User: The target is an acetyltransferase from Pseudomonas: MFNHGGTCGASQPSLIWQNQPTRPAADPLGSSDRHCWLMRRDLQGVHPINAAAGQPIRQGFAPEDAMQIHQLLILGYQNGGGSVTDFPTWLRSLHADPEFDPALCFSAWDESDLVGVMHCWTSAFIKDLVVHPRARRQGTALALLTHGFHAFGLRGEGWVDLKVMENNFDARRLYEKAGMRYVQRSAMTELDLA

The starting binder is this nanobody: EVQLVESGGGVVQPGGSLRLSCAASGFTFSDYYMYWYRQAAGIERELIASITSTGYIRYVDSVKGRFTISRDNSENTMYLQMNSLRAEDTGLYYCAARDPRSNDPSLRQLYWGQGTLVTVSS

Predicted structure:
Amino acid sequence: MFNHGGTCGASQPSLIWQNQPTRPAADPLGSSDRHCWLMRRDLQGVHPINAAAGQPIRQGFAPEDAMQIHQLLILGYQNGGGSVTDFPTWLRSLHADPEFDPALCFSAWDESDLVGVMHCWTSAFIKDLVVHPRARRQGTALALLTHGFHAFGLRGEGWVDLKVMENNFDARRLYEKAGMRYVQRSAMTELDLA
Amino acid sequence: EVQLVESGGGVVQPGGSLRLSCAASGFTFSDYYMYWYRQAAGIERELIASITSTGYIRYVDSVKGRFTISRDNSENTMYLQMNSLRAEDTGLYYCAARDPRSNDPSLRQLYWGQGTLVTVSS
């Protein structure tokens, strides 16, 4: 399993899991040196879906899939960058969030096994993007992003945003490939300093 | 200063209709997402309808087909048309608003009106 990005900004983590090279921890949690980027895909009308080249993507949040989605999110965040509460708490919080919309949940499946998930906020923000290691490098993450851009284009949104840790080079490379540009760099400090 | 003022509440018989209005000021209305919440006695506020700045609409199942949310950006006003009212629709109805895409965190929080009372009784 590979991940990913860390939490960016004060309270709104957005993360890709991704294939991350292992390196020694150089710094304890809470370093004020960490930075993240707000990245943006500008939309010029409805973004097309390349159905002939893409992995099949399901749109929607089915209650029977919730447990697998939760497990994949836990796997995606296991190397830091955020946390996922226990299943009952997570599910209750998800449904209580005014930004939650089942139509902005996207999933990729290998037969009956969930291998990718993307959850977006109604404000055209990608909250979670996790792809199982065995499905990486097969275009799954890009297919999920493309479906998200299409959906927001249909809603008339002018852009789609996400946040990514500066040191998450694989995720940033993916987002650049998806046509996203850098908008704003922010420092990640629990004390923005006091 | 952000201000939201609801109006249009009242007493109505079951099966009746009411139209609520939310007059907004103190922000660029067309950038904001608008919400109707409802609170019955002894229950937490519940989101019942929302409309994005681009006009995308969502409802909870209990009001779908009976309630219609709309916005008029030229009048800085959001509406809730309530038809086929039932006793369980009784409660305080709150307008709420936020700019979820602002870089300013204080603008991403929900701002609330004071509420307008709807009573459905025979």
């Amino acid at each position: 399993m590979f991940n990913h990005g860390g939490t960016c900004g004060a309270s709104q983590p957005s993360l890709i899991w991704q294939n991350q090279p292992t390196r020694p921890a150089a710094d304890p949690l809470g370093s004020s040196d960490r930075h993240c980027w707000l990245m943006r895909r500008d939309l010029q009308g409805v973004h097309p879906i390349n159905a002939a080249a893409g992995q099949p993507i399901r749109q929607g949040f089915a209650p029977e899939d919730a447990m697998q989605i939760h497990q994949l999110l836990i796997l995606g965040y296991q190397n830091g960058g955020g946390s996922v509460t226990d299943f009952p708490t997570w599910l209750r919080s998800l449904h209580a969030d005014p930004e939650f919309d089942p139509a902005l949940c996207f999933s990729a499946w290998d037969e009956s096994d969930l291998v990718g998930v993307m959850h977006c906020w109604t404000s055209a923000f990608i909250k979670d993007l996790v792809v199982h290691p065995r499905a990486r490098r097969q275009g799954t993450a890009l297919a999920l992003l493309t479906h998200g851009f299409h959906a927001f284009g249909l809603r008339g949104e002018g852009w789609v945003d996400l946040k990514v840790m500066e040191n998450n080079f694989d995720a940033r490379r993916l987002y650049e490939k998806a046509g996203m540009r850098y908008v704003q760099r922010s420092a990640m400090t629990e004390l923005d300093l006091a | 200063e952000v201000q939201l003022v609801e109006s249009g509440g009242g007493v109505v018989q079951p099966g009746g209709s009411l139209r609520l209005s939310c007059a907004a000021s103190g922000f660029t209305f067309s950038d904001y997402y608008m919400y109707w919440y409802r609170q019955a006695a002894g229950i937490e506020r519940e989101l019942i309808a929302s409309i994005t700045s681009t006009g995308y609409i969502r409802y909870v199942d209990s009001v779908k087909g009976r309630f219609t949310i709309s916005r008029d950006n030229s009048e800085n006003t959001m509406y809730l048309q309530m038809n086929s009212l039932r006793a369980e629709d009784t409660g305080l109805y709150y307008c709420a608003a936020r700019d979820p895409r602002s870089n300013d965190p204080s603008l991403r929080q929900l701002y609330w009106g004071q509420g307008t009372l709807v009573t459905v009784s025979s």

How does it sit?

Expert: Its Tyr35 and framework Leu47 rest on target Pro98, while Tyr33 in CDR1 covers target Thr122 and Ser123. Arg58 in CDR2, and Arg98 and Arg101 in CDR3, pair with target Asp101, Glu99 and Glu157, respectively. All structures and binding effects here are computed estimates that experiments would have to confirm. Numbering is sequential along each chain, and residues are the binder's unless marked as the target's.

User: Thr54 hydrogen-bonds to the backbone of target Arg155, and Pro100 lies against target Ser123. Could Thr54→Trp with Pro100→Tyr cost the binder some grip?

Expert: Yes, the predicted grip loosens, and the start remains the incumbent. No reliable pose emerges, but these sites may lack room for large rings.

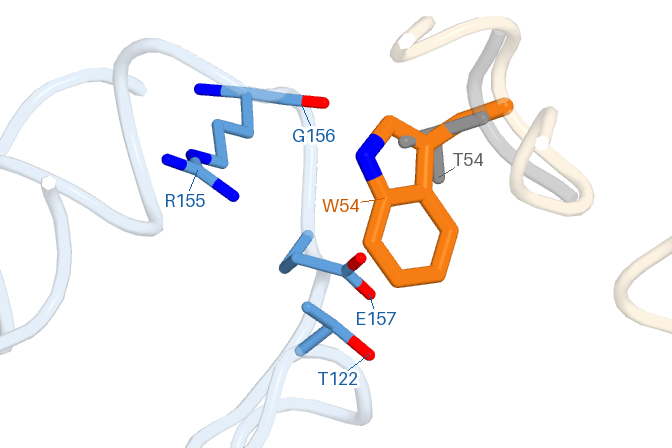
Thr54→Trp beside target Arg155, Gly156 and Glu157, with the old side chain gray, the new one orange and target residues blue. These views use one predicted model apiece and draw its polar contacts as dashes; the discussion ignores those that don't recur across predictions.

User: Tyr33 hydrogen-bonds to target Thr122 and Glu157, Tyr35 meets target Pro98, and Arg101 engages target Glu157 and Trp159. Does a mutant with Tyr33→Gly, Tyr35→Lys and Arg101→Asn outperform the incumbent?

Expert: No, it is predicted to underperform badly. Its placement is uncertain, though stripping away aromatic rings and a salt bridge together probably leaves too little to hold it.

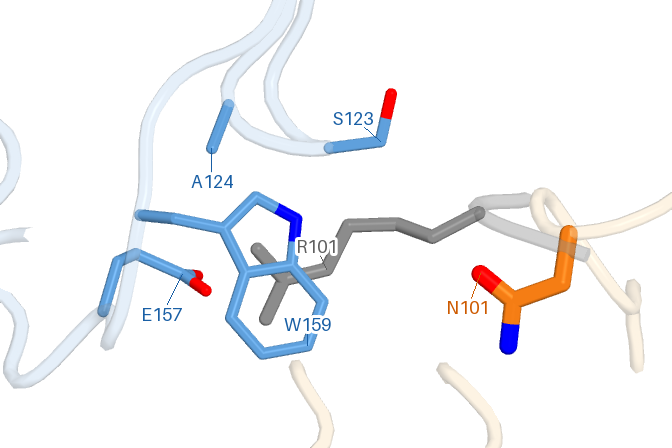
Arg101→Asn near target Glu157 and Trp159.

User: Thr54 touches target Gly156, while Arg58 and Arg98 pair with target Asp101 and Glu99. Is weaker binding expected from Thr54→Gln, Arg58→Tyr and Arg98→Lys?

Expert: Yes, much weaker binding is predicted, with no settled pose. Tyrosine cannot form a salt bridge, and lysine keeps arginine's charge without its flat, hydrogen-bonding head, so either could contribute.

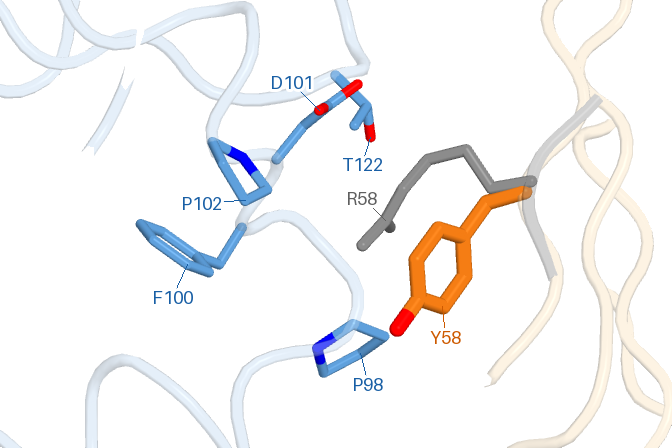
Arg58→Tyr near target Phe100 and Asp101.

User: Take Thr54 again, with Arg98 and Arg101, the partners of target Glu99 and Glu157. State whether combining Thr54→Tyr, Arg98→Trp and Arg101→Tyr is favourable or unfavourable.

Expert: Neither; it looks neutral in the predictions, so the incumbent stays. The mutant sits differently, with Trp98 against target Asp97, Pro98 and Trp121, while Tyr54 and Tyr101 only graze target Phe125 and Lys163. The tryptophan's broad surface may offset the lost salt bridges.

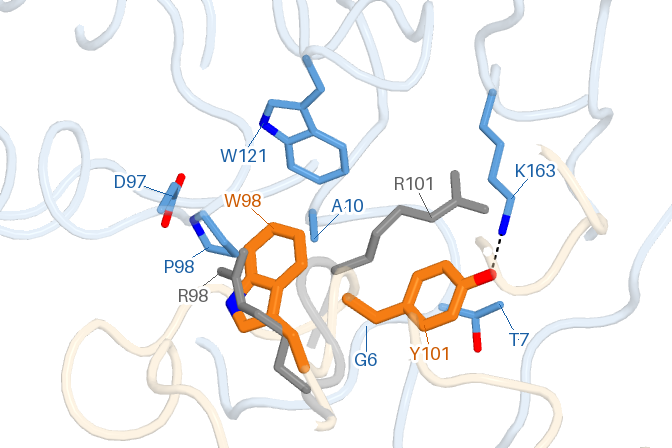
Arg101→Tyr and Arg98→Trp with target Asp97, Pro98, Trp121 and Lys163.

User: Thr54 and Arg101 both contact target Glu157. Does a mutant with Thr54→Lys and Arg101→Ser bind more tightly than the incumbent?

Expert: No, less tightly by prediction, and its pose is unresolved. Serine probably gives up the arginine's salt bridge and packing with nothing to compensate, although the changes are not tested separately.

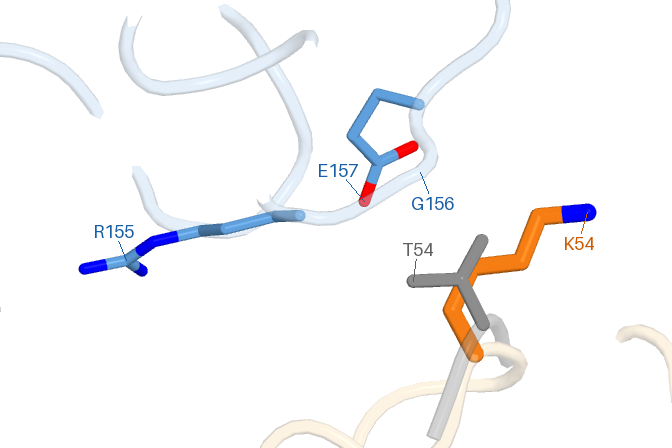
Thr54→Lys beside target Arg155, Gly156 and Glu157.

User: Arg98 pairs with target Glu99, and Arg108 just brushes target Gln12. Could Arg98→Tyr with Arg108→Asn boost binding?

Expert: No, it is expected to reduce binding sharply. The lost charge pair may matter here because, unlike the Trp98 mutant, this one finds no convincing alternative pose.

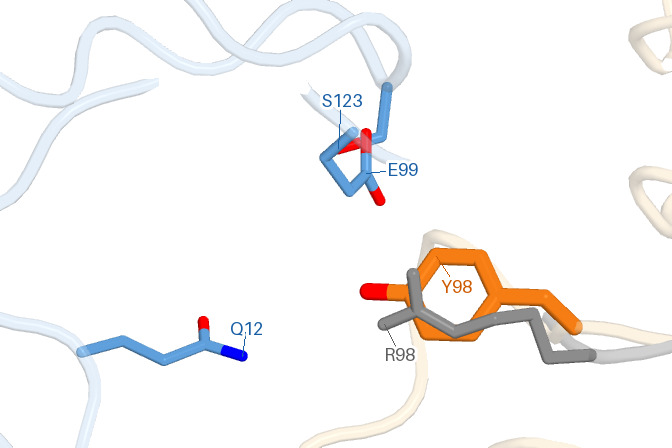
Arg98→Tyr near target Gln12, Glu99 and Ser123.

User: Thr54 bonds to the backbone of target Arg155, and Asn103 in CDR3 scarcely reaches target Gln184. Could Thr54→Lys with Asn103→Tyr cost some grip?

Expert: No, the modelled grip tightens, and this mutant becomes the incumbent. In a shifted pose, Tyr103 nestles against target Leu38 and Phe125 and hydrogen-bonds to target Asp161. Lys54 touches target Gly156, and Arg108 now leans on target Trp121. A ring with a polar tip plausibly suits this partly greasy patch. Lys54 also appears in a mutant predicted to be weaker, which points toward Tyr103 without proving it responsible.

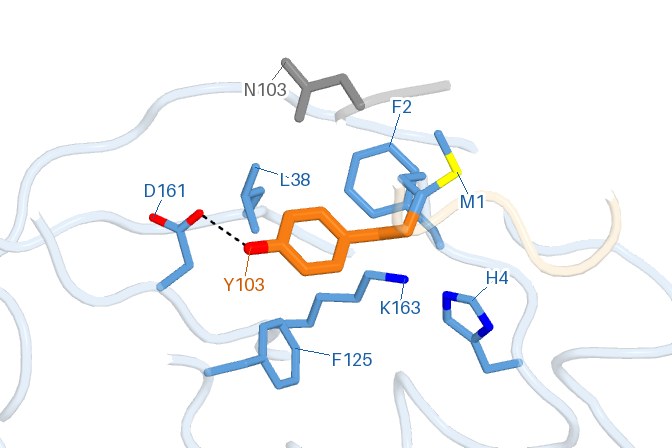
Asn103→Tyr with target Leu38, Phe125 and Asp161.

User: Tyr56 lies along target Arg155 and hydrogen-bonds to it; Asp104 and Pro105 have no lasting contact. Does a mutant with Tyr56→Asn, Asp104→Leu and Pro105→Tyr outperform the new incumbent?

Expert: No, it is computed to underperform by a wide margin, with no dependable pose. Asparagine may be too small to cover the target arginine, and removing proline could loosen CDR3.

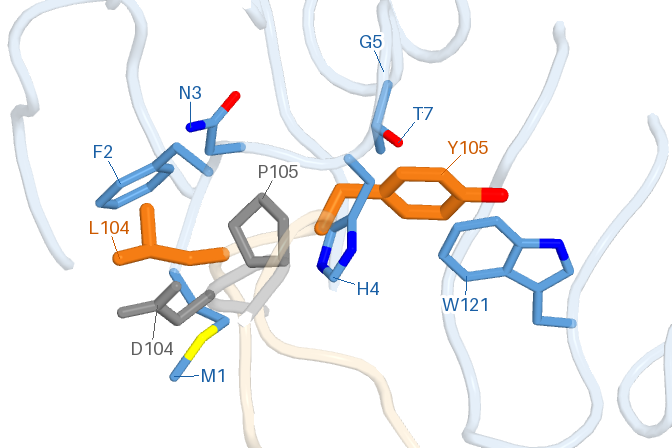
Pro105→Tyr and Asp104→Leu with the target's N-terminal residues and Trp121.

User: Tyr103 sits on target Leu38, Phe125 and Asp161, while Pro105 has no steady partner. Would a mutant with Tyr103→Gln and Pro105→Val be expected to bind less well than the incumbent?

Expert: Yes, weaker binding is expected. The binder shifts, Gln103 and Val105 merely skim target Gln184 and Lys163, and Arg108 leaves target Trp121. This suggests that a flexible polar side chain cannot stand in for the ring.

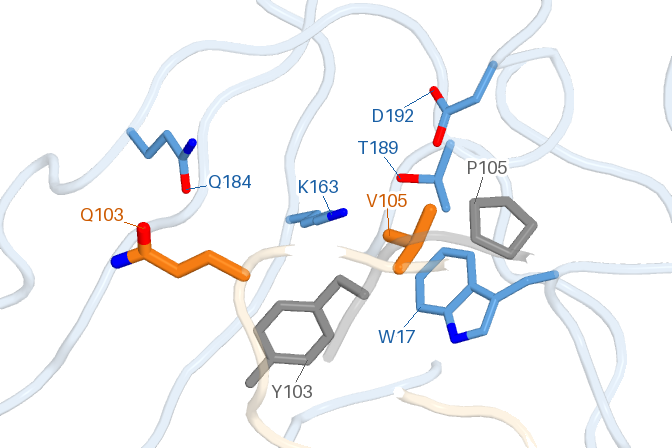
Tyr103→Gln and Pro105→Val near target Lys163 and Gln184.

User: Arg58 holds target Asp101 and the backbone of target Pro98 and Phe100; Ser102 makes no stable contact. State whether Arg58→Trp with Ser102→Asn is favourable or unfavourable.

Expert: Strongly unfavourable in the predictions. The mutant cannot be placed with confidence, but a bulky, neutral tryptophan seems a poor substitute for a charged group that binds both an acid and the neighbouring backbone.

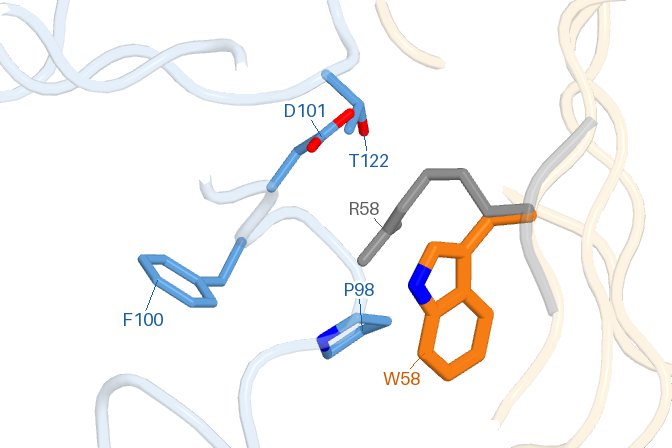
Arg58→Trp beside target Pro98, Phe100 and Asp101.

User: Tyr33 bonds to target Thr122 and Glu157, Ser102 is unengaged, and Tyr103 meets target Leu38, Phe125 and Asp161. Are Tyr33→His, Ser102→Tyr and Tyr103→His predicted to give tighter binding?

Expert: Yes, far tighter in the predictions, and all three enter the incumbent. The pose shifts: His33 stays on target Thr122 and Ser123 without the old hydrogen bonds, His103 lies against target Trp121 and Phe125, and Tyr102 finds no steady partner. Arg108 gains a salt bridge to target Asp97, and Leu110 reaches target Pro98. However, Arg101 leaves target Trp159, and Asp104 approaches the like-charged target Asp192. The smaller rings may let CDR3 seat better, but no single change can take the credit.

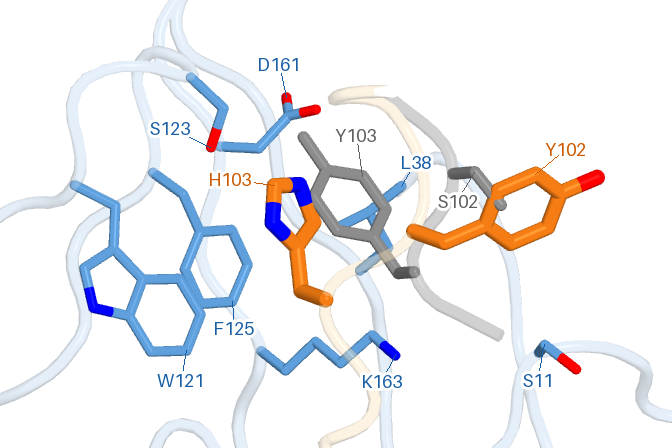
Tyr103→His and Ser102→Tyr with target Leu38, Trp121, Phe125 and Asp161.

User: Arg58 pairs with target Asp101, while Pro100 and Leu110 rest on target Ser123 and Pro98. Could Arg58→Asn, Pro100→Ser and Leu110→Phe boost binding?

Expert: No, predicted binding falls steeply, leaving no clear pose. The lost salt bridge is a likely cause, though a floppier loop or crowding at target Pro98 could add to it.

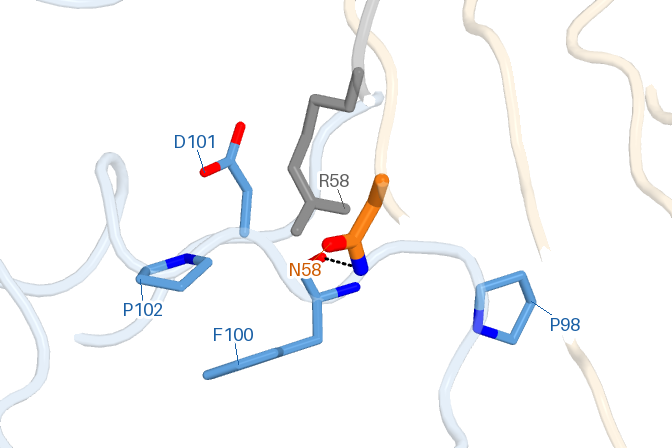
Arg58→Asn near target Phe100 and Asp101.

User: Pro100 and Leu110 have those same contacts, and His103 touches target Trp121 and Phe125. Could Pro100→Asn, His103→Leu and Leu110→Trp cost some grip?

Expert: Yes, the computed grip loosens greatly. Without a trustworthy pose, one can only infer that reshaping these packing residues together spoils the fit of CDR3.

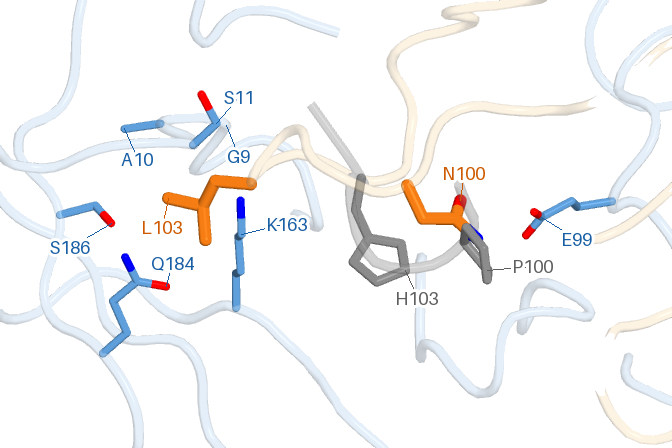
His103→Leu and Pro100→Asn with target Ser11, Glu99 and Lys163.

User: Tyr56 holds target Arg155, and Arg58 holds target Phe100 and Asp101. Does a mutant with Tyr56→Asp and Arg58→Val outperform the incumbent?

Expert: No, it is expected to underperform severely, and its position is undefined. Aspartate could in principle pair with the target arginine, but that apparently cannot repay the loss of CDR2's ring and salt bridge.

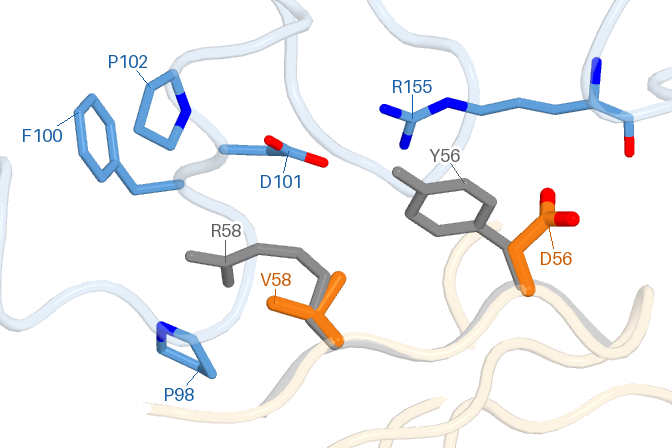
Arg58→Val and Tyr56→Asp near target Asp101 and Arg155.

User: His103 rests on target Trp121 and Phe125, while Tyr102 and Gln109 lack regular contacts. Would weaker binding be expected from Tyr102→Pro, His103→Trp and Gln109→Glu?

Expert: Yes, far weaker binding is predicted. The binder shifts so that Pro102 meets target Trp121, Ser123 and Phe125, and Trp103 moves to target Leu38 and Lys163. Glu109 stays unengaged, and Asp104 draws away from target Asp192. Tryptophan may be too large for histidine's spot, but these contacts do not explain so large a loss.

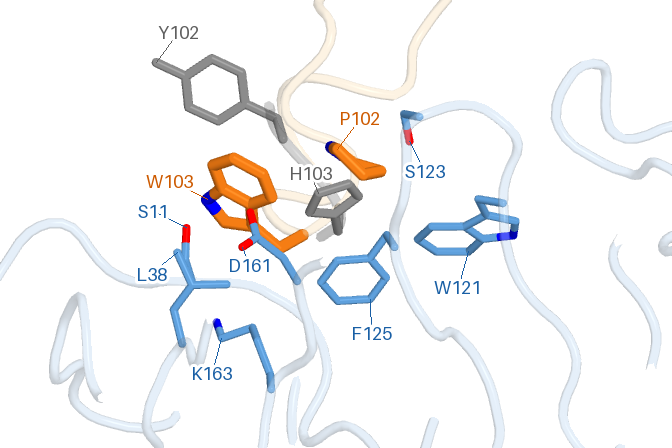
His103→Trp and Tyr102→Pro with target Leu38, Trp121, Phe125 and Lys163.

User: Which design is best overall?

Expert: The one carrying Tyr33→His, Thr54→Lys, Ser102→Tyr and Asn103→His, predicted to bind far better than the start: EVQLVESGGGVVQPGGSLRLSCAASGFTFSDYHMYWYRQAAGIERELIASITSKGYIRYVDSVKGRFTISRDNSENTMYLQMNSLRAEDTGLYYCAARDPRYHDPSLRQLYWGQGTLVTVSS

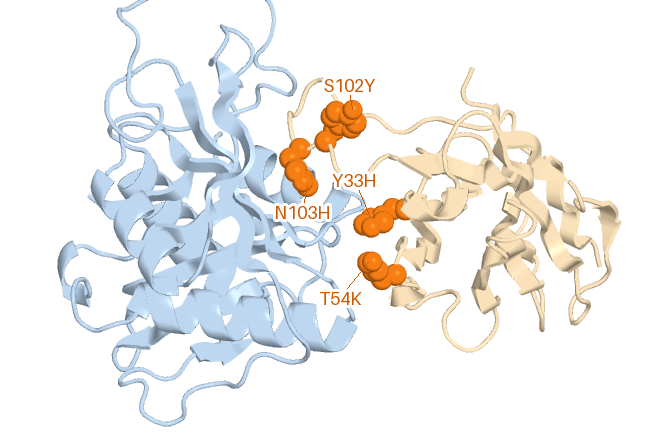
The final complex, with the target pale blue, the binder pale orange and side chains that differ from the start as orange spheres.

User: What does this target want from a binder?

Expert: The predictions favour arginines facing its acidic stretch: Arg58, Arg98 and Arg108 opposite target Asp101, Glu99 and Asp97. They favour hydrophobic cover for target Pro98 from Tyr35, Leu47 and Leu110, and a hydrogen-bonding ring, Tyr56, along target Arg155. Compact rings, His33 and Pro100, suit the surface around target Ser123. At binder position 103, a modest polar aromatic fits beside target Phe125, with histidine in the best design.

Because the changes come in groups, the cautions are inferences. Avoid replacing Arg58, Tyr56 or Pro100, since every mutant that does so is predicted to bind less well. Be wary of glutamine, leucine or tryptophan at 103 and of large aromatics at 110. Trading the salt-bridging arginines for aromatic bulk at best breaks even in the predictions, and then only in a different pose.